The target was ubiquitinyl hydrolase 1: MPHWECAIEGDTDRFDRVEDLIIHQATEHERIECQVCGTVLPDGYFAIRHAFDEHSRAEYVRAYDATSDEVRRREKIKEAIEDEADINEVIDRLEGNGPRA

The starting binder was a nanobody, numbered sequentially along its chain: EVQLVESGGGVVQPGGSLRLSCAASGFTIEDRIMYWYRQAAGIERELIASINILGETNYADSVKGRFTISRDNSENTMYLQMNSLRAEDTGLYYCVKLPRSKNPGVRVSADRHWGQGTLVTVSS

Modelled complex:
Amino acid sequence: MPHWECAIEGDTDRFDRVEDLIIHQATEHERIECQVCGTVLPDGYFAIRHAFDEHSRAEYVRAYDATSDEVRRREKIKEAIEDEADINEVIDRLEGNGPRA
Amino acid sequence: EVQLVESGGGVVQPGGSLRLSCAASGFTIEDRIMYWYRQAAGIERELIASINILGETNYADSVKGRFTISRDNSENTMYLQMNSLRAEDTGLYYCVKLPRSKNPGVRVSADRHWGQGTLVTVSS
């Protein structure tokens, strides 16, 4: 059974492959601005990754007015996605290059 | 309740200077990304300057080197120092606050908070 759910703006679309979820998030939902730095990003995984890779926890909490539980939940989502996803495939598909066999 | 009040607009000759102010209430200005936009008659609003929570600034090419965005956190106020003004700088100037979003990958508020605008007229 597919267990990857979008969740953006009440979207309940589900996916077998996490790569398809990330592509869906990036292409079917509006881009967001990072609350720390203003970088415009695809919502979903890429916005979560940016927040953790580019900013400190303190900056995240300050900008998003986030609780510790909210930060931890997003960190766990990032980890779960990265444990399963071929992120290079996702990047290639979004840039129009397509996956290589 | 979020409120943004612009002031400091007026009539000035080409080459002159003005300092615009944006007084904020209902939030702490240093904790939000803030913008200056302008709108000339018959033209879409143009983003001209921004300052993020890290204090990093960005400018449109049309104003780079002439305008400076800054803030005074003790007064909860953002400023736009405008030097070397040109006729094409004429327009209504707005300060804008980035809407709060509850964490990436969830709901995002799409509505920006805008001030009422302050008019700048550059004419000889």
């Amino acid at each position: 059974m597919p267990h990857w759910e979008c969740a953006i703006e009440g979207d309940t679309d589900r996916f077998d492959r996490v790569e398809d979820l990330i592509i869906h998030q990036a292409t079917e939902h509006e881009r967001i601005e990072c609350q720390v730095c203003g970088t415009v990003l695809p919502d979903g995984y890429f916005a979560i990754r940016h927040a953790f890779d580019e900013h400190s926890r303190a900056e995240y909490v300050r900008a998003y007015d986030a609780t510790s539980d909210e930060v931890r939940r997003r960190e766990k989502i990032k980890e779960a996605i990265e444990d399963e996803a071929d992120i290079n495939e996702v990047i290639d598909r979004l840039e129009g290059n397509g996956p290589r066999a | 309740e979020v409120q943004l009040v612009e002031s400091g607009g007026g009539v000035v000759q080409p080459g002159g200077s003005l300092r615009l102010s944006c007084a904020a209430s209902g939030f702490t200005i240093e904790d939000r990304i803030m913008y200056w936009y302008r709108q000339a008659a018959g033209i879409e609003r143009e983003l001209i300057a921004s300052i993020n929570i890290l204090g990093e600034t960005n400018y449109a090419d049309s104003v780079k080197g002439r305008f400076t965005i800054s803030r005074d956190n003790s007064e909860n106020t953002m400023y736009l120092q405008m030097n070397s003004l040109r006729a094409e700088d004429t327009g209504l100037y707005y300060c804008v606050k980035l809407p709060r979003s509850k964490n990436p990958g969830v709901r995002v508020s799409a509505d920006r908070h805008w001030g009422q605008g302050t008019l700048v007229t550059v004419s000889s």

All structures and binding outcomes described here are computational predictions, and none comes from an assay.

## Variant 1

In p.Ile33Asp/p.Lys102Asn/p.Pro104Tyr, the binder's CDR1 gave up Ile33, which lay against target Gln35 and Cys37. In CDR3, Lys102 had paired with target Glu70, and Pro104 had nestled among target Ala47, Ile48, Tyr60 and Tyr64. Predicted binding deteriorated versus the parent sequence, the best design so far. No reliable pose emerged, but tyrosine may have crowded the pocket, or aspartate may have suited a packing site poorly.

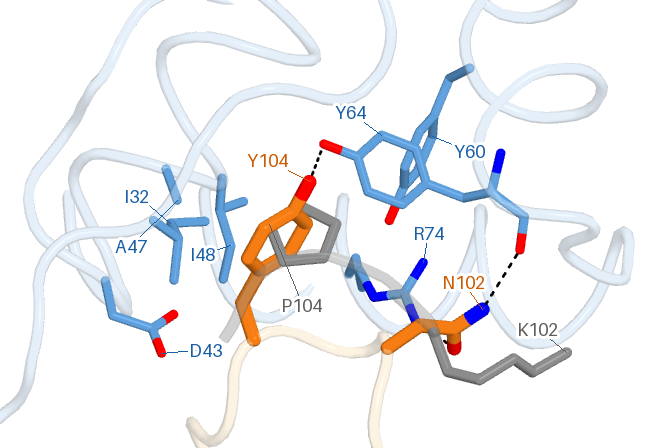
Binder p.Pro104Tyr and p.Lys102Asn near target Ile48, Tyr60 and Tyr64, with old side chains gray, new ones orange and target residues blue. Each close-up shows one of several predicted models, with close polar atoms joined by dashes; only those that persist from model to model count as bonds in the text.

## Variant 2

Before p.Glu30Asp/p.Asp31Asn/p.Leu54Phe, the binder held target Arg62 through the Glu30 backbone and an Asp31 salt bridge, while Leu54 in CDR2 touched target Val36 and Glu59. The variant's computed affinity was lower than that of the parent sequence. Its placement was uncertain, although the rigid phenyl ring may have fitted less well than leucine.

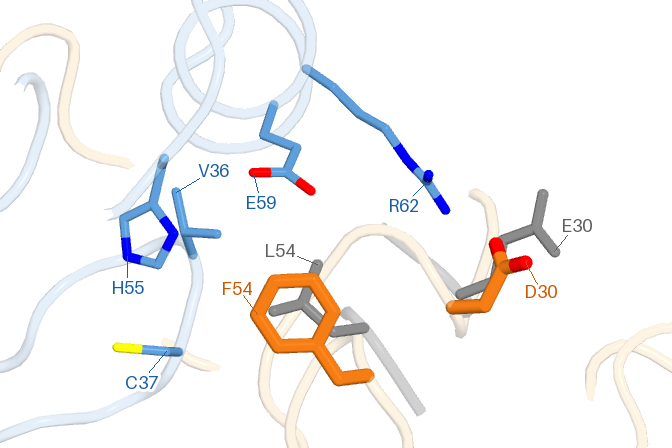
Binder p.Leu54Phe and p.Glu30Asp near target Val36, Glu59 and Arg62.

## Variant 3

The mutations p.Asp31Ile/p.Leu54Tyr again replaced the partners of target Arg62, Val36 and Glu59. They reduced predicted affinity. No dependable complex was obtained; plausibly, a nonpolar group beside arginine or a ring at binder position 54 was unfavorable.

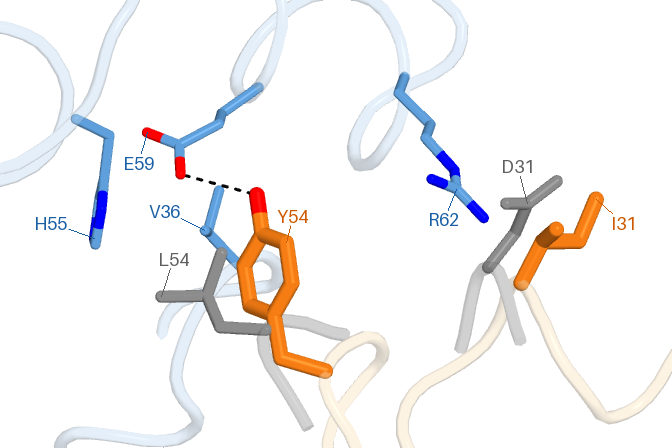
Binder p.Leu54Tyr and p.Asp31Ile beside target Val36, Glu59 and Arg62.

## Variant 4

With p.Asp31Arg/p.Arg32Thr/p.Ser101Asp, the charge facing target Arg62 was reversed. Binder Arg32 had hydrogen-bonded to target Gln35 and the Ala63 backbone, and binder Ser101 had touched Gln35. Modeled binding seemed weaker than for the parent sequence. The pose was unresolved, but repulsion between the new Arg31 and target Arg62 was a possible cause.

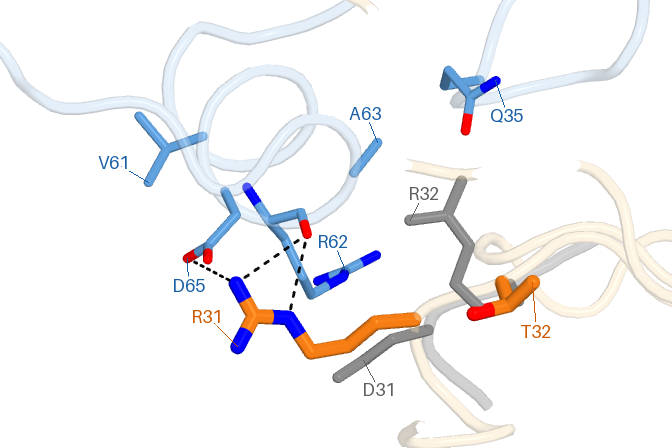
Binder p.Asp31Arg and p.Arg32Thr with target Gln35, Arg62 and Ala63.

## Variant 5

In CDR3, p.Pro99Val/p.Arg107Leu replaced a proline whose backbone bonded to target Gln35 and an arginine resting against target Glu9. The modeling suggested looser binding than for the parent sequence, without a trustworthy pose. Valine may have relaxed the loop, while leucine offered an acidic neighbor no complementary charge.

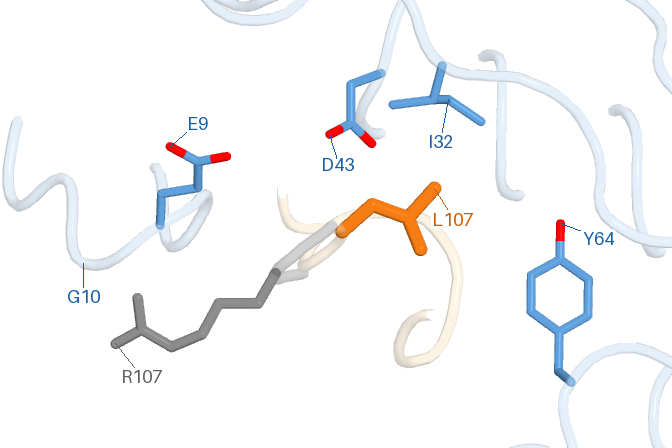
Binder p.Arg107Leu near target Glu9 and Asp43.

## Variant 6

The pair p.Arg32Pro/p.Leu98Gly removed an arginine bonded to target Gln35 and Ala63, and a CDR3 leucine lying against target Glu33 and Gln35. Computed binding fell below that of the parent sequence. New contacts could not be assigned, but proline restricts a backbone and glycine frees it, so either might have disturbed its loop.

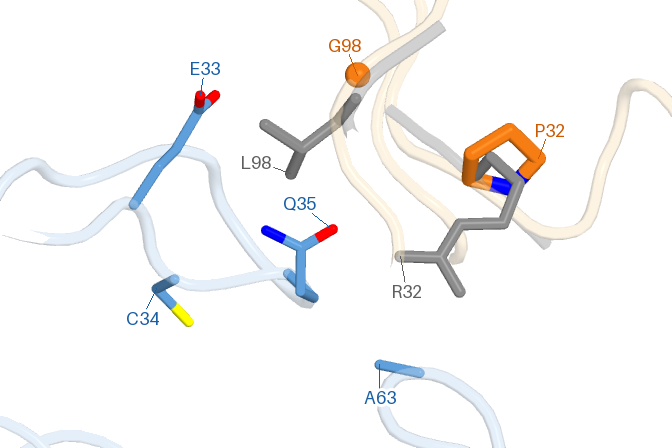
Binder p.Leu98Gly and p.Arg32Pro beside target Glu33, Gln35 and Ala63.

## Variant 7

In p.Tyr35Phe/p.Arg107Tyr, the binder shed the hydroxyl that bonded to target Glu33 and the arginine beside target Glu9. Expected affinity was lower than for the parent sequence. The geometry remained uncertain; both mutations may have weakened the match to acidic target residues.

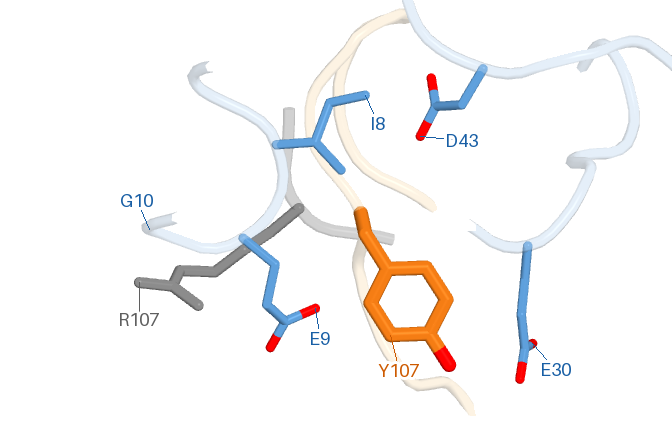
Binder p.Arg107Tyr with target Glu9, Glu30 and Asp43.

## Variant 8

The mutations p.Ile53Tyr/p.Leu54Met altered CDR2, where Ile53 had a backbone bond to target Val36 and contacted Val36, Arg62 and Ala63. Binder Leu54 had touched target Val36 and Glu59. The substitutions reduced predicted affinity. No convincing pose was found, perhaps because this surface suited compact, branched side chains.

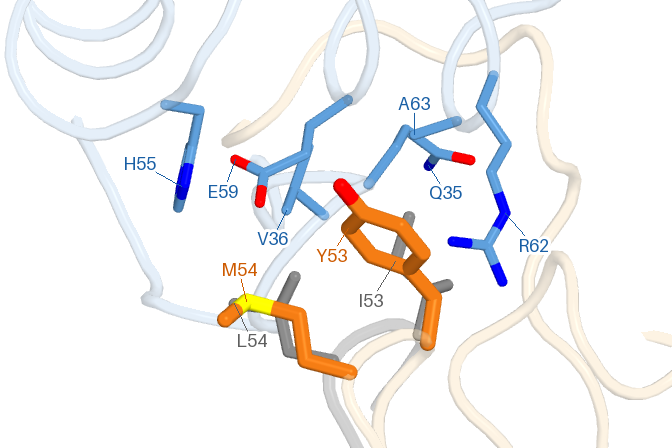
Binder p.Ile53Tyr/p.Leu54Met, laid onto the parent pose, near target Val36, Glu59 and Ala63.

## Variant 9

In p.Asp31Asn/p.Asn103Gly, the binder exchanged the aspartate paired with target Arg62 and a CDR3 asparagine that bonded to target Tyr60 and touched Arg74. Predicted binding strength was far higher than for the parent sequence, and both mutations were carried forward.

Binder Asn31 hydrogen-bonded to target Arg62, while Gly103 only grazed target Tyr60 and Tyr64. Binder Ser101 and Pro104 gained contacts with target Tyr64 and Ala51, respectively, and the Ile53 backbone bonded to target Arg62, although Gly105 lost its bond to target Asp43. Glycine may have let CDR3 settle more closely. Asn31 had also appeared in unsuccessful variant 2, but neither mutation was tested alone.

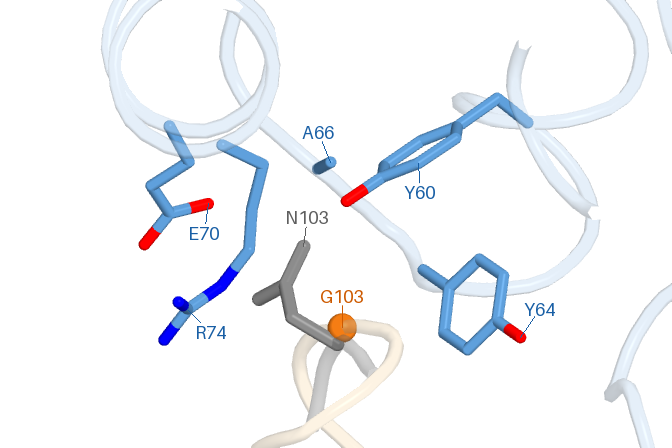
Binder p.Asn103Gly among target Tyr60, Tyr64 and Arg74.

## Variant 10

Before p.Leu98Arg/p.Arg100Gln/p.Asp111Pro, all in CDR3, Leu98 touched target Gln35, Arg100 formed a salt bridge with target Asp65, and Asp111 had no lasting target contact. The modeled complex suggested tighter binding, and this variant became the parent sequence.

Binder Arg98 formed a salt bridge with target Glu33, as binder Arg112 lost its own, and Gln100 bonded to the backbone of target Tyr64. Position 98 may have presented the positive charge better, though the three contributions could not be separated.

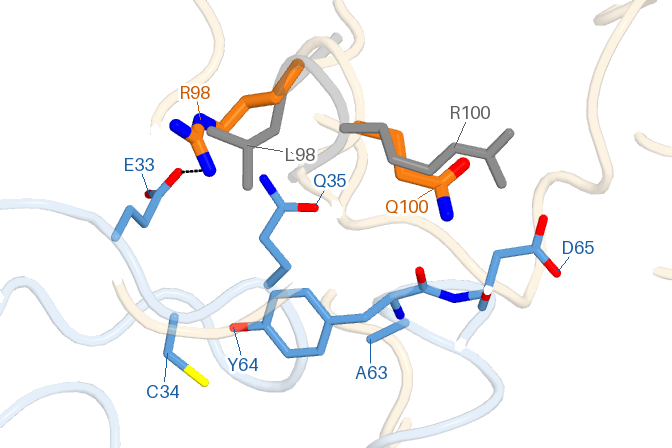
Binder p.Arg100Gln and p.Leu98Arg near target Glu33, Tyr64 and Asp65.

## Variant 11

The pair p.Ile33Leu/p.Gly105Tyr changed an isoleucine against target Gln35 and Val36, and a CDR3 glycine skimming target Ile32, Asp43, Ala47 and Arg74. Predicted binding deteriorated versus the parent sequence.

Leu33 shifted to target Glu33, Gln35 and Gly38, and Tyr105 made only glancing contacts. Despite new backbone bonds farther along CDR3, binder Pro104 lost its contact with target Ile48 and its bond to Arg74, suggesting that the added bulk displaced the loop.

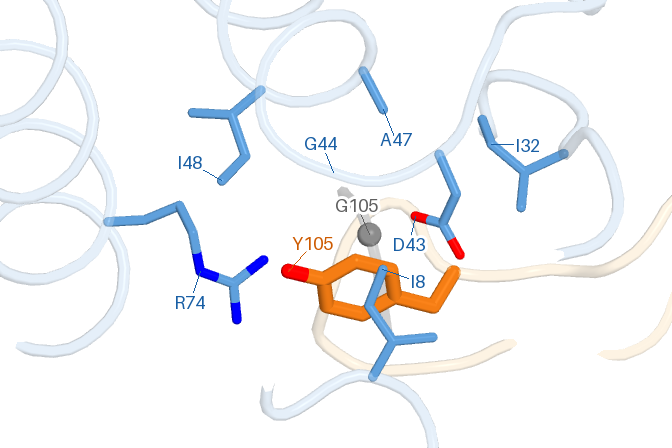
Binder p.Gly105Tyr beside target Ile32, Ile48 and Arg74.

## Variant 12

In p.Arg32Ala/p.Arg112Asp, two binder arginines were replaced: Arg32, by now bonded to the backbone of target Arg62, and Arg112, which lacked a steady target partner. Computed affinity was higher than for the parent sequence, and both mutations were kept.

Neither new residue engaged the target consistently, so the contacts did not explain the gain. Changes in charge balance or loop shape might have contributed.

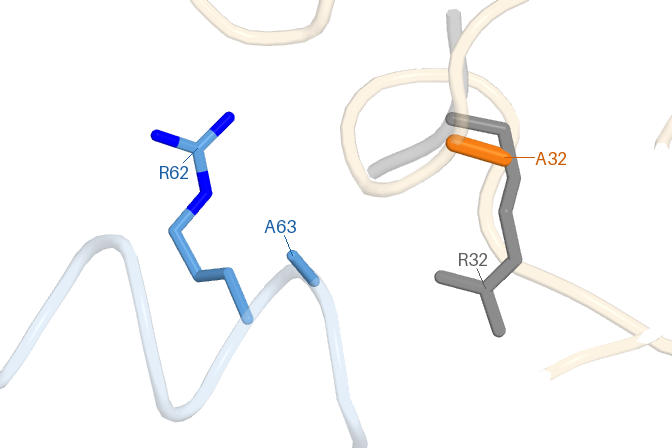
Binder p.Arg32Ala with target Arg62 and Ala63.

## Variant 13

The mutations p.Ile33Gln/p.Ile53Glu made two binder positions polar. Ile33 had covered target Gln35, Val36 and Cys37, and Ile53 had met target Val36, Glu59, Arg62 and Ala63. The substitutions greatly reduced predicted affinity. No reliable pose remained; lost hydrophobic packing was a likely cause, possibly compounded by placing an acid near target Glu59.

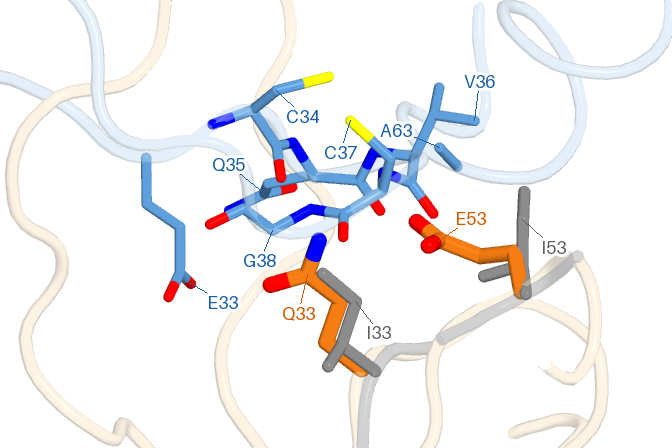
Binder p.Ile33Gln/p.Ile53Glu, laid onto the parent pose, near target Gln35, Val36 and Cys37.

## Variant 14

Before p.Tyr35Arg/p.Ser101Tyr, binder Tyr35 bonded to target Glu33, while Ser101 touched target Tyr64 and bonded through its backbone to Gln35. Modeled binding seemed far weaker than for the parent sequence.

Arg35 formed a salt bridge with target Glu33, and Tyr101 leaned on target Gln35. However, binder Ile33 lost contact with target Val36 and Cys37, and Pro99 lost its bond to target Gln35. The new side chains apparently disrupted neighboring contacts worth more than the added charge pair.

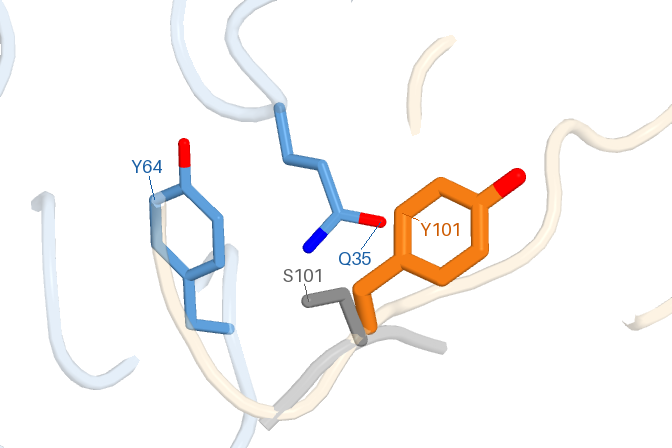
Binder p.Ser101Tyr near target Gln35 and Tyr64.

## Variant 15

In p.Ile33Val/p.Asn52Met, the isoleucine spanning target Gln35 to Cys37 was shortened, and a CDR2 asparagine bonded to the Cys37 backbone was replaced. The modeled complex suggested much looser binding than for the parent sequence.

Val33 reached only target Gln35. Met52 spread across target Glu33 and Gln35 through Gly38, but binder Ile53 lost its packing and backbone bond with target Val36. Methionine may have wedged CDR2 out of position.

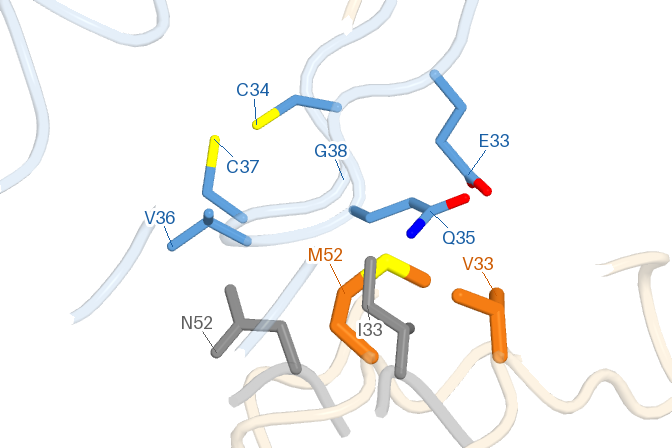
Binder p.Ile33Val/p.Asn52Met along target Glu33 to Gly38.

## Variant 16

The pair p.Gln100Tyr/p.Lys102Phe put aromatic rings into CDR3. Gln100 had bonded to the backbone of target Ala63 and rested on Tyr64, which binder Lys102 only brushed. Predicted binding deteriorated sharply versus the parent sequence.

Tyr100 contacted target Tyr64 and Asp65, and Phe102 met target Glu70. Binder Ser101 lost contact with Tyr64, and Ile53 lost its bond to target Arg62, suggesting that accommodating the rings shifted the binder.

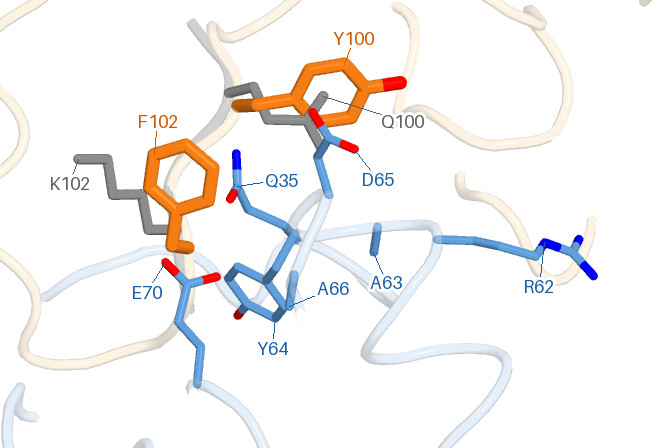
Binder p.Gln100Tyr/p.Lys102Phe near target Tyr64, Asp65 and Glu70.

## What the predictions favored

Variant 12 was the best overall, with far stronger predicted binding than the starting nanobody. It carried p.Asp31Asn/p.Arg32Ala/p.Leu98Arg/p.Arg100Gln/p.Asn103Gly/p.Asp111Pro/p.Arg112Asp.

Its sequence was: EVQLVESGGGVVQPGGSLRLSCAASGFTIENAIMYWYRQAAGIERELIASINILGETNYADSVKGRFTISRDNSENTMYLQMNSLRAEDTGLYYCVKRPQSKGPGVRVSAPDHWGQGTLVTVSS

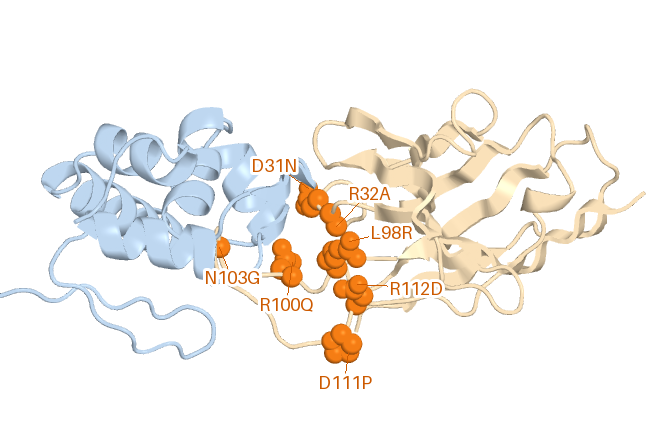
The final complex, with the target pale blue, the binder pale orange and side chains that differ from the start as orange spheres.

The predictions favored branched hydrophobic side chains at binder positions 33, 53 and 54 around target Val36, and Pro104 in the pocket lined by target Ile48, Ala51, Tyr60 and Tyr64, with small residues at binder positions 101, 103 and 105. Polar partners completed the interface: Asn31 for target Arg62, Asn52 for the target Cys37 backbone, Tyr35 and Arg98 for target Glu33, and Arg107 for target Glu9 and Asp43.

They disfavored variants with polar replacements for binder Ile33 and Ile53, or with new aromatic rings in CDR2 or CDR3. Because mutations always came in groups, these preferences remained inferences, but added contacts were repeatedly a poor trade when they disturbed the binder's hold on target Val36 or the backbone bonds around it.